The target is an acyl-CoA thioesterase from Verrucomicrobiales.

Target sequence: MNGTCHRYERVVAFPDTDASGWVHFTKILAYAEEAEHSYLRQCGLPVFDPAKGGWPRVKVSCEYRKPLRFEDRIEVRLALSRMGGTSVTWNFEIAKMDGEIAARGEMTAVKVNAAGLPETIPGEERKLLEGGK

Starting binder sequence: GMTATLEYDEYRGMYVVTVTLPDEEPSMKHEEINPRYFGADDDGDDNEVTFPLGNVTLNVRIDPDDPDLLIFTVTRGDEEPITLTAELQ

Co-folded model of the target and the binder:
């Protein structure tokens, strides 16, 4: 992870697991989504507002290293990787409390208007995403 | 060897490609794509995008001869590519 990152902690819930007792890998992607939402709230940006648009995720890539189980305490680490004219790309890692990396990947969200069409990220929002100033 | 599966997640509006590499660690990789936003940035073609995923590459394109057809091509090195198709939702 480059530089300072946003950290989002949670505990694996029973509904996140399947009959094997492990978290299904699609639920792991949902944890990354929760971290992104947490970051947007911290920046003072809406996660989704039908009147104003939102930040749909358009690309996610993830590699899975270690299983997660019910009651595992995890930290999702999210760092800005790239900003385009209309998009933001994040690197993420999901770590267990012992430091083991369970998953890592990249995801890209696009700023859209109320009609669902991509629009340029305004400079004020860009500054908030880059450092909260 | 390398295998791949494709599904559409109706609730999130995303196509999900799962690549399994039993001879590697990590042995499983996912790529999720919303093709509605191809061309949202200047990074790629309006009808095509390519994703690097470690040593695997996923190309996703709308068939030039059939605008309702998505074509997913997964490659690793010089191995035979895996091609998957889906209806554009």
């Amino acid at each position: 992870m480059n530089g300072t990152c946003h950290r989002y902690e949670r505990v694996v819930a029973f509904p996140d697991t399947d009959a094997s007792g492990w978290v299904h890998f699609t639920k792991i992607l949902a944890y990354a989504e929760e971290a992104e939402h947490s970051y947007l709230r911290q920046c003072g940006l809406p996660v989704f507002d039908p009147a104003k648009g939102g930040w749909p995720r358009v690309k996610v890539s993830c590699e899975y290293r270690k299983p997660l189980r019910f009651e595992d305490r995890i930290e999702v680490r999210l760092a800005l990787s790239r900003m385009g004219g209309t998009s933001v790309t994040w690197n993420f890692e999901i770590a267990k409390m012992d430091g083991e990396i369970a998953a890592r990947g990249e995801m890209t969200a696009v700023k859209v208007n109320a009609a669902g069409l991509p629009e340029t990220i305004p400079g004020e929002e860009r500054k908030l995403l880059e450092g909260g100033k | 060897g390398m295998t791949a599966t494709l599904e559409y997640d109706e609730y999130r509006g995303m196509y999900v490609v799962t690549v399994t590499l039993p001879d590697e660690e990590p042995s499983m990789k996912h790529e999720e794509i919303n093709p509605r936003y191809f061309g949202a940035d200047d990074d790629g073609d309006d009808n095509e995008v390519t994703f690097p995923l470690g040593n695997v590459t996923l190309n996703v394109r709308i068939d030039p001869d059939d605008p309702d057809l998505l074509i997913f091509t997964v490659t690793r090195g010089d191995e035979e590519p895996i091609t998957l198709t889906a209806e554009l939702q």

All structures and binding changes described here come from computer prediction, with nothing measured in the lab.

## Mutant 1: position 43

Q: Binder loop residue D43 only grazes target R82. What follows from D to Y at position 43?

A: Predicted binding is about the same. The tyrosine lies against target V58 and K59, but binder A40 loses a hydrogen bond to target T86, so gains and losses may cancel. The starting sequence remains the working design.

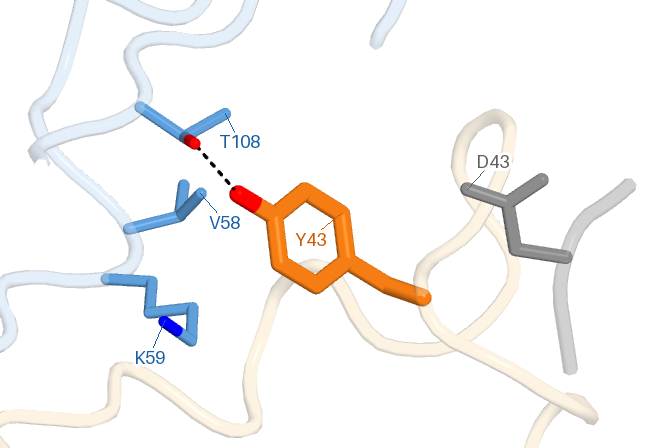
D to Y at position 43 near target V58, K59 and T108, with the old binder laid onto the new pose, the old side chain gray, the new one orange and target residues blue. Here and below, any dashes link polar atoms that lie close in one sampled model; some don't hold up in repeat predictions, and the text doesn't count them.

## Mutant 2: position 32

Q: E32, in the binder's third strand, touches target L29 and forms a backbone hydrogen bond with target V60. How does E to I at position 32 fare?

A: It is expected to make little difference and is not kept. Isoleucine rests on V60 instead of L29 and retains the backbone bond, which needs no particular side chain.

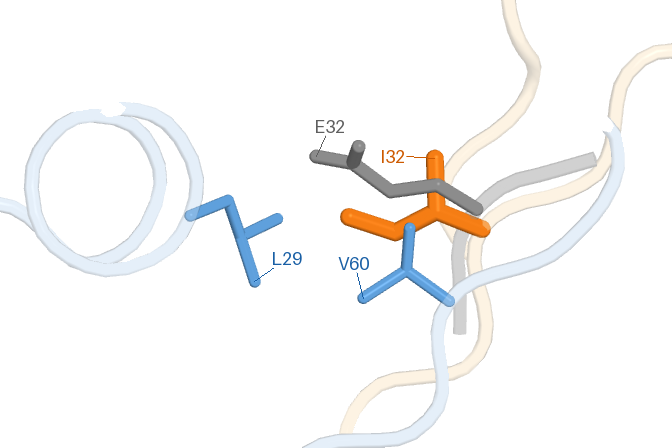
E to I at position 32, with target L29 and V60.

## Mutant 3: position 29

Q: On the same strand, binder K29 forms a salt bridge with target E63. What does K to L at position 29 do?

A: Predicted binding is much stronger, and this becomes the working design. Leucine lies against E63, while new salt bridges join binder E25 to target R65 and binder E31 to target K59. Exposed salt bridges are often worth little, and a less flexible, nonpolar side chain may seat the whole strand better.

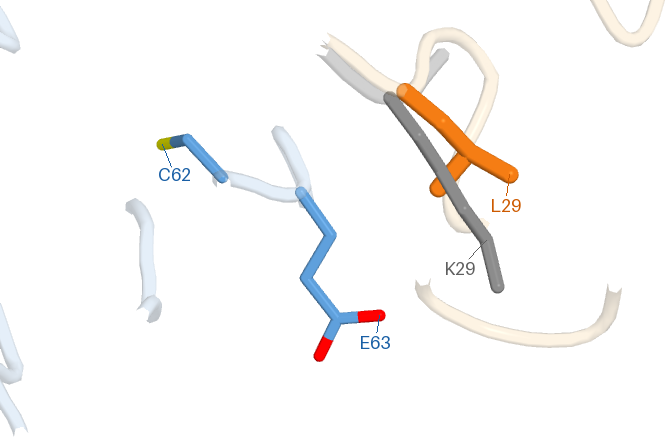
K to L at position 29, with target C62 and E63.

## Mutant 4: position 41

Q: D41, in a binder helix, nestles against the target's G84 to S87 turn, hydrogen bonding to its backbone and to T86 and S87. What about D to E at position 41?

A: This is expected to hurt, so it is dropped. Glutamate keeps the charge but only skims T86 and S87. Its extra carbon probably places the acid beyond the spot where those bonds can form.

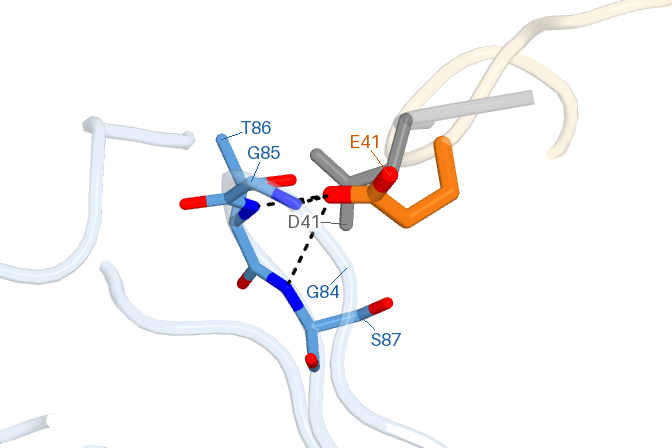
D to E at position 41, with target G84, G85, T86 and S87.

## Mutant 5: position 51

Q: Binder loop residue F51 leans on target K59. What happens with F to K at position 51?

A: Predicted binding is far weaker, and the mutation is discarded. The new lysine puts a positive charge beside K59, which also loses its salt bridge with binder E31. Repulsion likely compounds the loss of a nonpolar contact.

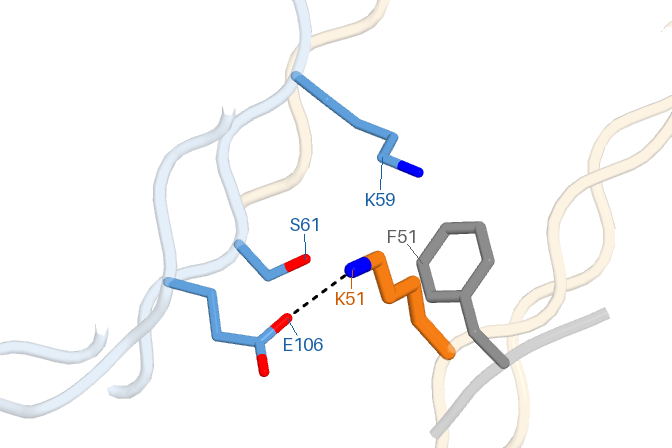
F to K at position 51, with target K59, S61 and E106.

## Mutant 6: position 31

Q: Binder strand residue E31 has a salt bridge to target K59 and a hydrogen bond to target S61. What comes of E to Y at position 31?

A: The mutation is expected to help and joins the working design. Tyrosine gives up both polar links and lies over S61, while binder E32 gains contact with target V60. Aromatic rings suit strands, and covering this surface may be worth more than exposed polar bonds.

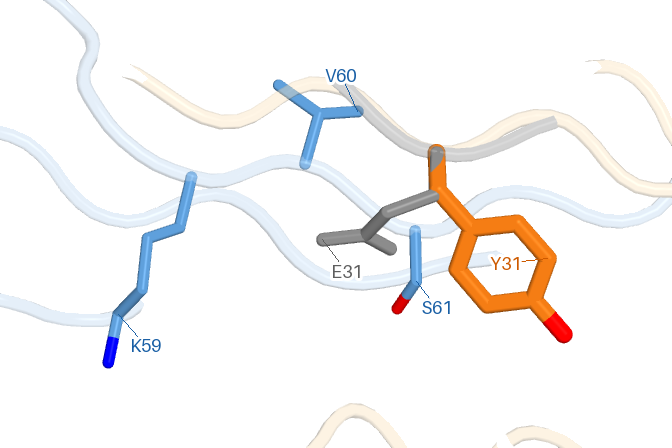
E to Y at position 31, with target K59, V60 and S61.

## Mutant 7: positions 27 and 31

Q: Binder S27 pairs its backbone with target Y64, and binder Y31 covers target S61. How do S to G at position 27 and Y to R at position 31 fare together?

A: Predicted binding is much weaker, and neither is kept. The binder cannot be placed reliably, so its new contacts are unknown. Glycine may loosen the strand, or arginine may be repelled by target K59, but the two effects cannot be separated.

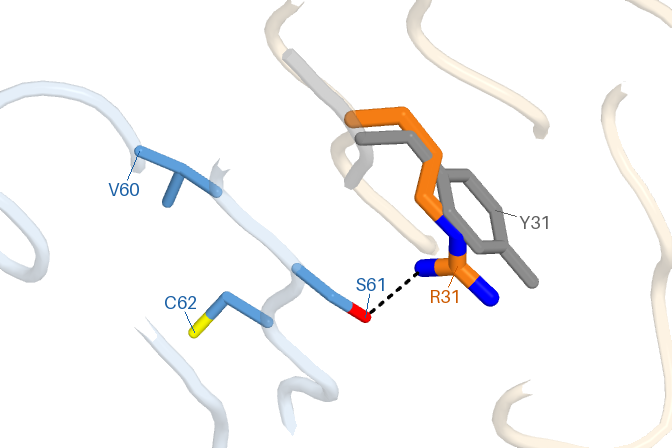
Y to R at position 31, with target V60, S61 and C62.

## Mutant 8: position 30

Q: Binder H30 reaches F25 and L29 on a target helix and pairs its backbone with target C62. What is the effect of H to A at position 30?

A: Predicted binding hardly moves, and H30 stays. Alanine loses the helix contacts but touches target Y64 and keeps the bond to C62. The backbone seems to matter more here than the ring.

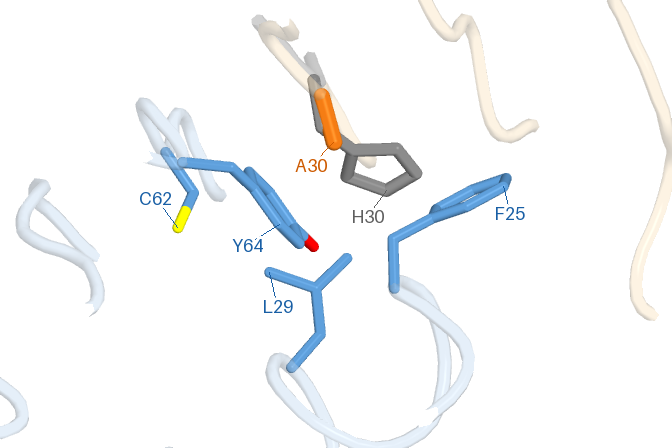
H to A at position 30, with target F25, L29, C62 and Y64.

## Mutant 9: position 31

Q: Binder Y31 sits over target S61. What does Y to F at position 31 change?

A: It is expected neither to help nor to hurt, so Y31 remains. Phenylalanine covers S61 too, suggesting that the ring is the useful part and the hydroxyl is optional.

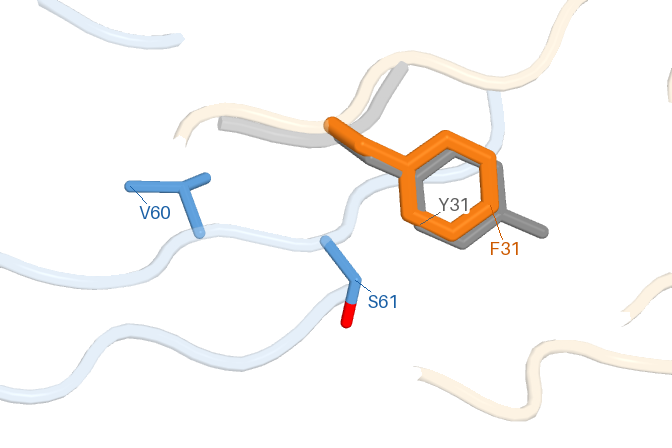
Y to F at position 31, with target V60 and S61.

## Mutant 10: position 32

Q: Binder E32 now touches target L29 and V60, with its backbone bonded to V60. What about E to W at position 32?

A: Predicted binding is essentially level, and the working design stands. Tryptophan keeps these contacts and reaches target F25, but binder M28 loses F25 and binder S27 loses its backbone bond to target Y64. The bulk may simply trade one contact for another.

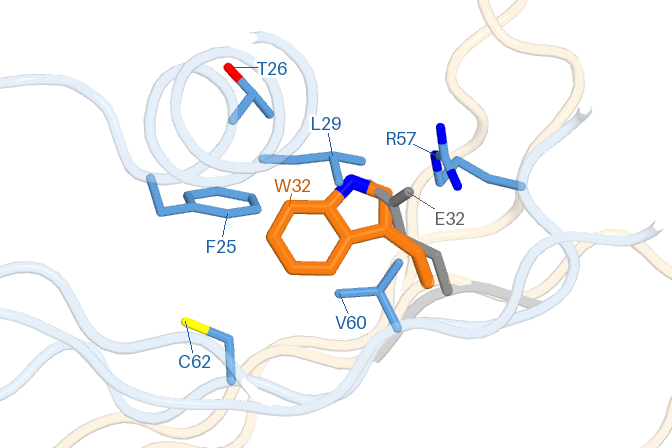
E to W at position 32, with target F25, T26, L29, R57, V60 and C62.

## Mutant 11: positions 30 and 37

Q: Binder H30 touches target F25 and L29. Binder loop residue Y37 lies among target V58, V110, V112 and P118 and hydrogen bonds to the backbone of target G116. What follows from H to Y at position 30 with Y to L at position 37?

A: The pair is expected to hurt badly and is set aside. Y30 meets target F25 and Y64 and stays bonded to target C62. L37 reaches only target P56 and V58. Vacating much of that nonpolar patch is a plausible cause, though Y30 may contribute.

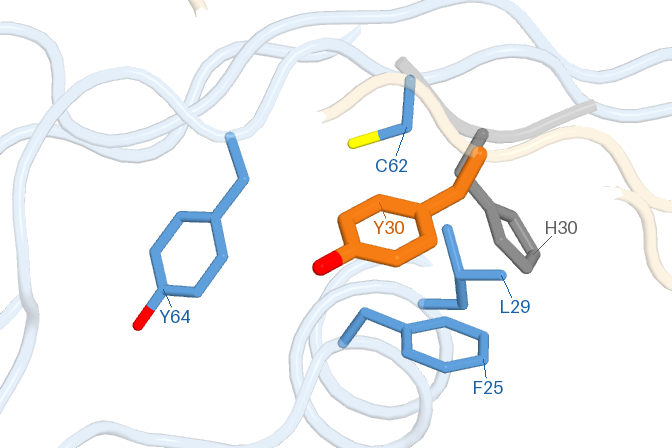
H to Y at position 30, with target F25, L29, C62 and Y64.

## Mutant 12: position 25

Q: Binder loop residue E25 forms salt bridges with target R65 and K66. How does E to H at position 25 do?

A: Predicted binding is weaker, so E25 stays. Histidine makes only glancing contact with those residues, and binder S27 loses its backbone bond to target Y64. An acid facing this positive patch probably helps pin down the end of the strand.

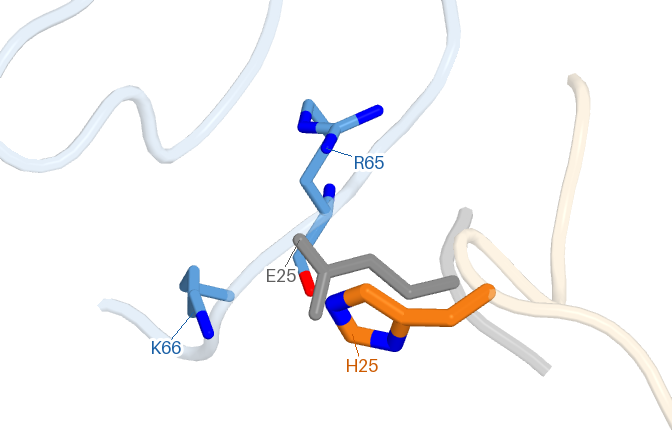
E to H at position 25, with target R65 and K66.

## Mutant 13: position 37

Q: Binder Y37 spans target V58, V110, V112 and P118 and bonds to target G116. What does Y to M at position 37 do by itself?

A: It is expected to hurt and is not carried forward. Methionine touches only V58. Like leucine, it lacks the broad ring and the hydroxyl, so being nonpolar appears insufficient here.

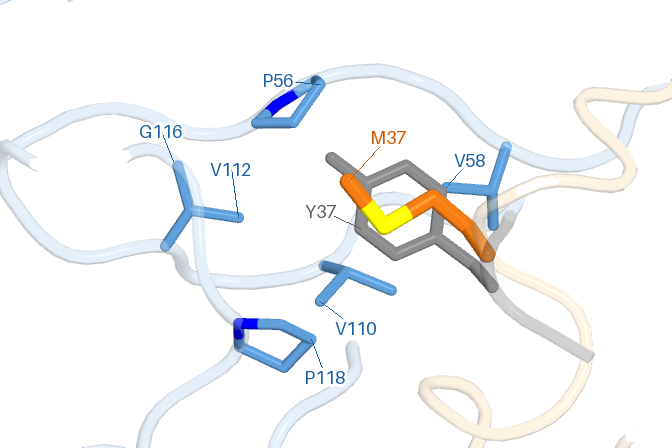
Y to M at position 37, with target P56, V58, V110, V112, G116 and P118.

## Mutant 14: positions 29 and 41

Q: Binder L29 rests on target E63, and binder D41 hydrogen bonds to target G85, T86 and S87. What happens with L to F at position 29 and D to A at position 41?

A: Predicted binding is stronger, and both enter the working design. F29 still lies against E63. A41 gives up the aspartate's bonds and sits loosely near target V58, K59, S87, T108 and V110, while the backbone bond from binder A40 shifts from T86 to S87. The ring may cover more surface, or alanine may let the helix settle where the longer glutamate could not, but neither mutation can be credited alone.

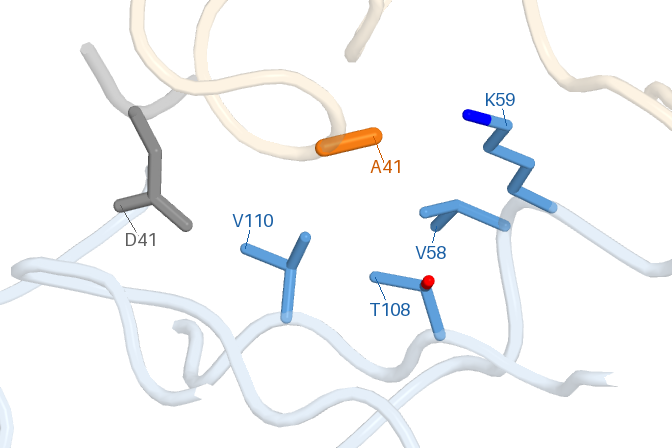
D to A at position 41, with target V58, K59, T108 and V110 and the old binder laid onto the new pose.

## Mutant 15: position 51

Q: Binder F51 now spreads across target K59, V60 and S61. What comes of F to E at position 51?

A: Weaker binding is predicted, so F51 is retained. Glutamate forms a salt bridge with K59, but leaves V60 and S61 and approaches the like-charged target E106. With opposite charges close together on the target, either charge on the binder probably meets some repulsion.

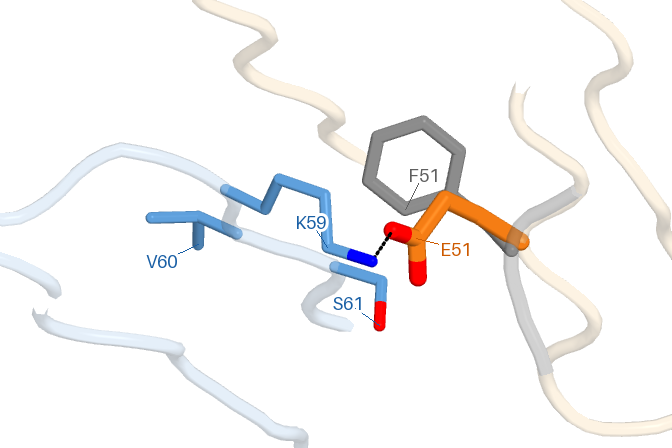
F to E at position 51, with target K59, V60 and S61.

## Mutant 16: positions 32 and 34

Q: Binder strand residues E32 and N34 touch and pair backbones with target V60 and V58, respectively. What about E to K at position 32 with N to S at position 34?

A: Predicted binding is far weaker, and both are left behind. The new residues keep those contacts, and K32 also reaches target L29. Farther away, binder E25 loses its salt bridge to target R65. The local contacts do not explain so large a drop, and either mutation could be responsible.

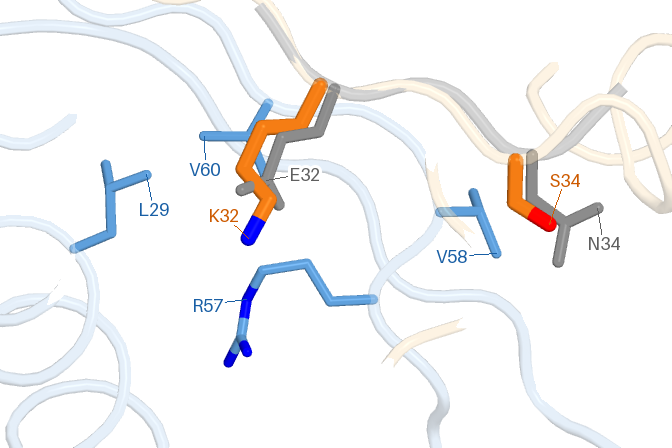
E to K at position 32 and N to S at position 34, with target L29, R57, V58 and V60.

## Mutant 17: position 51

Q: Binder F51 covers target K59, V60 and S61. How does F to L at position 51 compare?

A: This is expected to hurt, leaving the working design as it is. Leucine touches K59 and S61 but misses V60, and binder V49 loses contact with K59. Its shorter, branched shape may fit this surface less well than a flat ring.

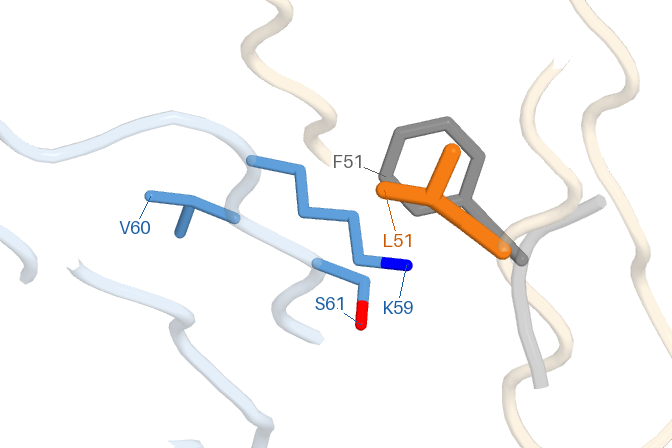
F to L at position 51, with target K59, V60 and S61.

## Mutant 18: position 51

Q: With binder F51 still on target K59, V60 and S61, what does F to M at position 51 do?

A: Predicted binding is about unchanged, and F51 stays. Methionine touches only K59, while binder L53 meets target S61 and C62. L53 does the same in the leucine and glutamate mutants, so contacts do not explain the difference. Perhaps a long, flexible, uncharged chain adapts better to K59.

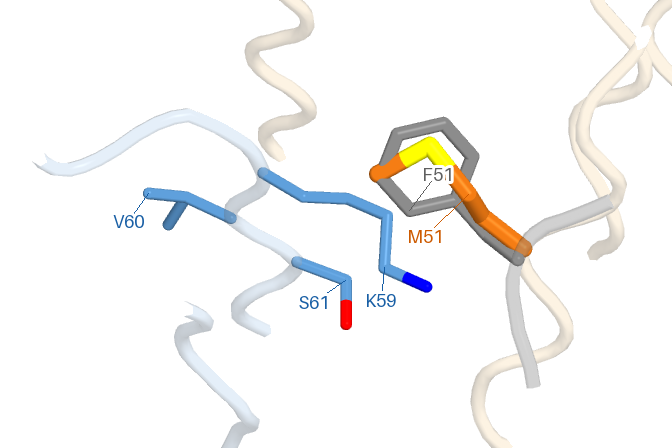
F to M at position 51, with target K59, V60 and S61.

## Mutant 19: positions 28 and 32

Q: Binder strand residue M28 touches target F25 and Y64, and binder E32 touches target V60. What follows from M to L at position 28 with E to M at position 32?

A: Together they are expected to hurt and are not adopted. Both keep their backbone bonds, and M32 adds target L29, but L28 misses F25 and binder E25 loses its salt bridges to target R65 and K66. Since position 32 tolerates isoleucine and tryptophan, suspicion falls on L28, though it is not tested alone.

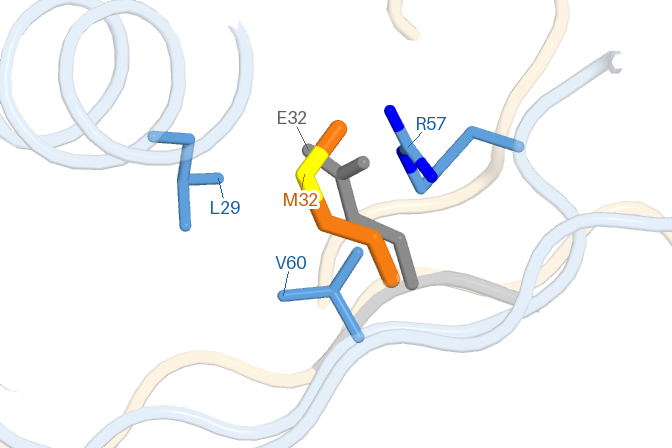
E to M at position 32, with target L29, R57 and V60.

## The best design and what the target wants

Mutant 14 is the best overall, carrying F29, Y31 and A41. Its interface is modelled with confidence, and its predicted binding is much stronger than that of the starting design.

Final binder sequence: GMTATLEYDEYRGMYVVTVTLPDEEPSMFHYEINPRYFGAADDGDDNEVTFPLGNVTLNVRIDPDDPDLLIFTVTRGDEEPITLTAELQ

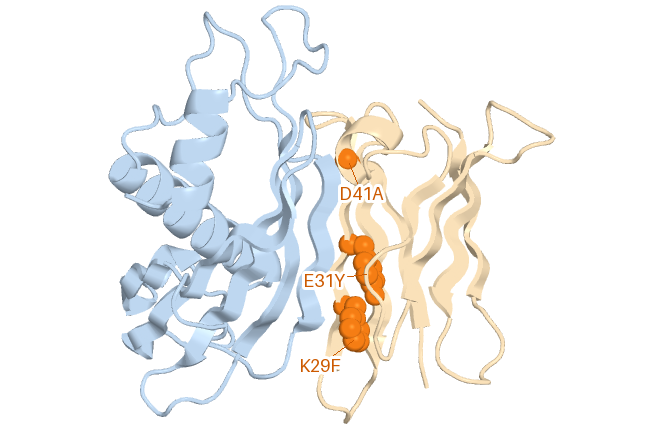
The final complex, with the target pale blue, the binder pale orange and side chains that differ from the start as orange spheres.

The predictions favor a binder strand, positions 27 to 34, that pairs its backbone with target V58, V60, C62 and Y64. Along it, they favor leucine or phenylalanine at position 29 against target E63, and an aromatic ring at position 31 over target S61. Both replace salt bridges. Positions 30 and 32 tolerate some quite different side chains, with no predicted gain.

Around that strand, they favor an acid at binder position 25 facing target R65 and K66, tyrosine at 37 on the target patch of V58, V110, V112 and P118, and phenylalanine or methionine at 51 against target K59. Alanine suits position 41, at least alongside F29.

The changes to avoid, by these predictions, are histidine at binder position 25, replacing the ring at 37, glutamate at 41, and leucine or either charge at 51, especially lysine. G27 with R31, Y30 with L37, K32 with S34, and L28 with M32 are disfavored as pairs, with each member's share unresolved.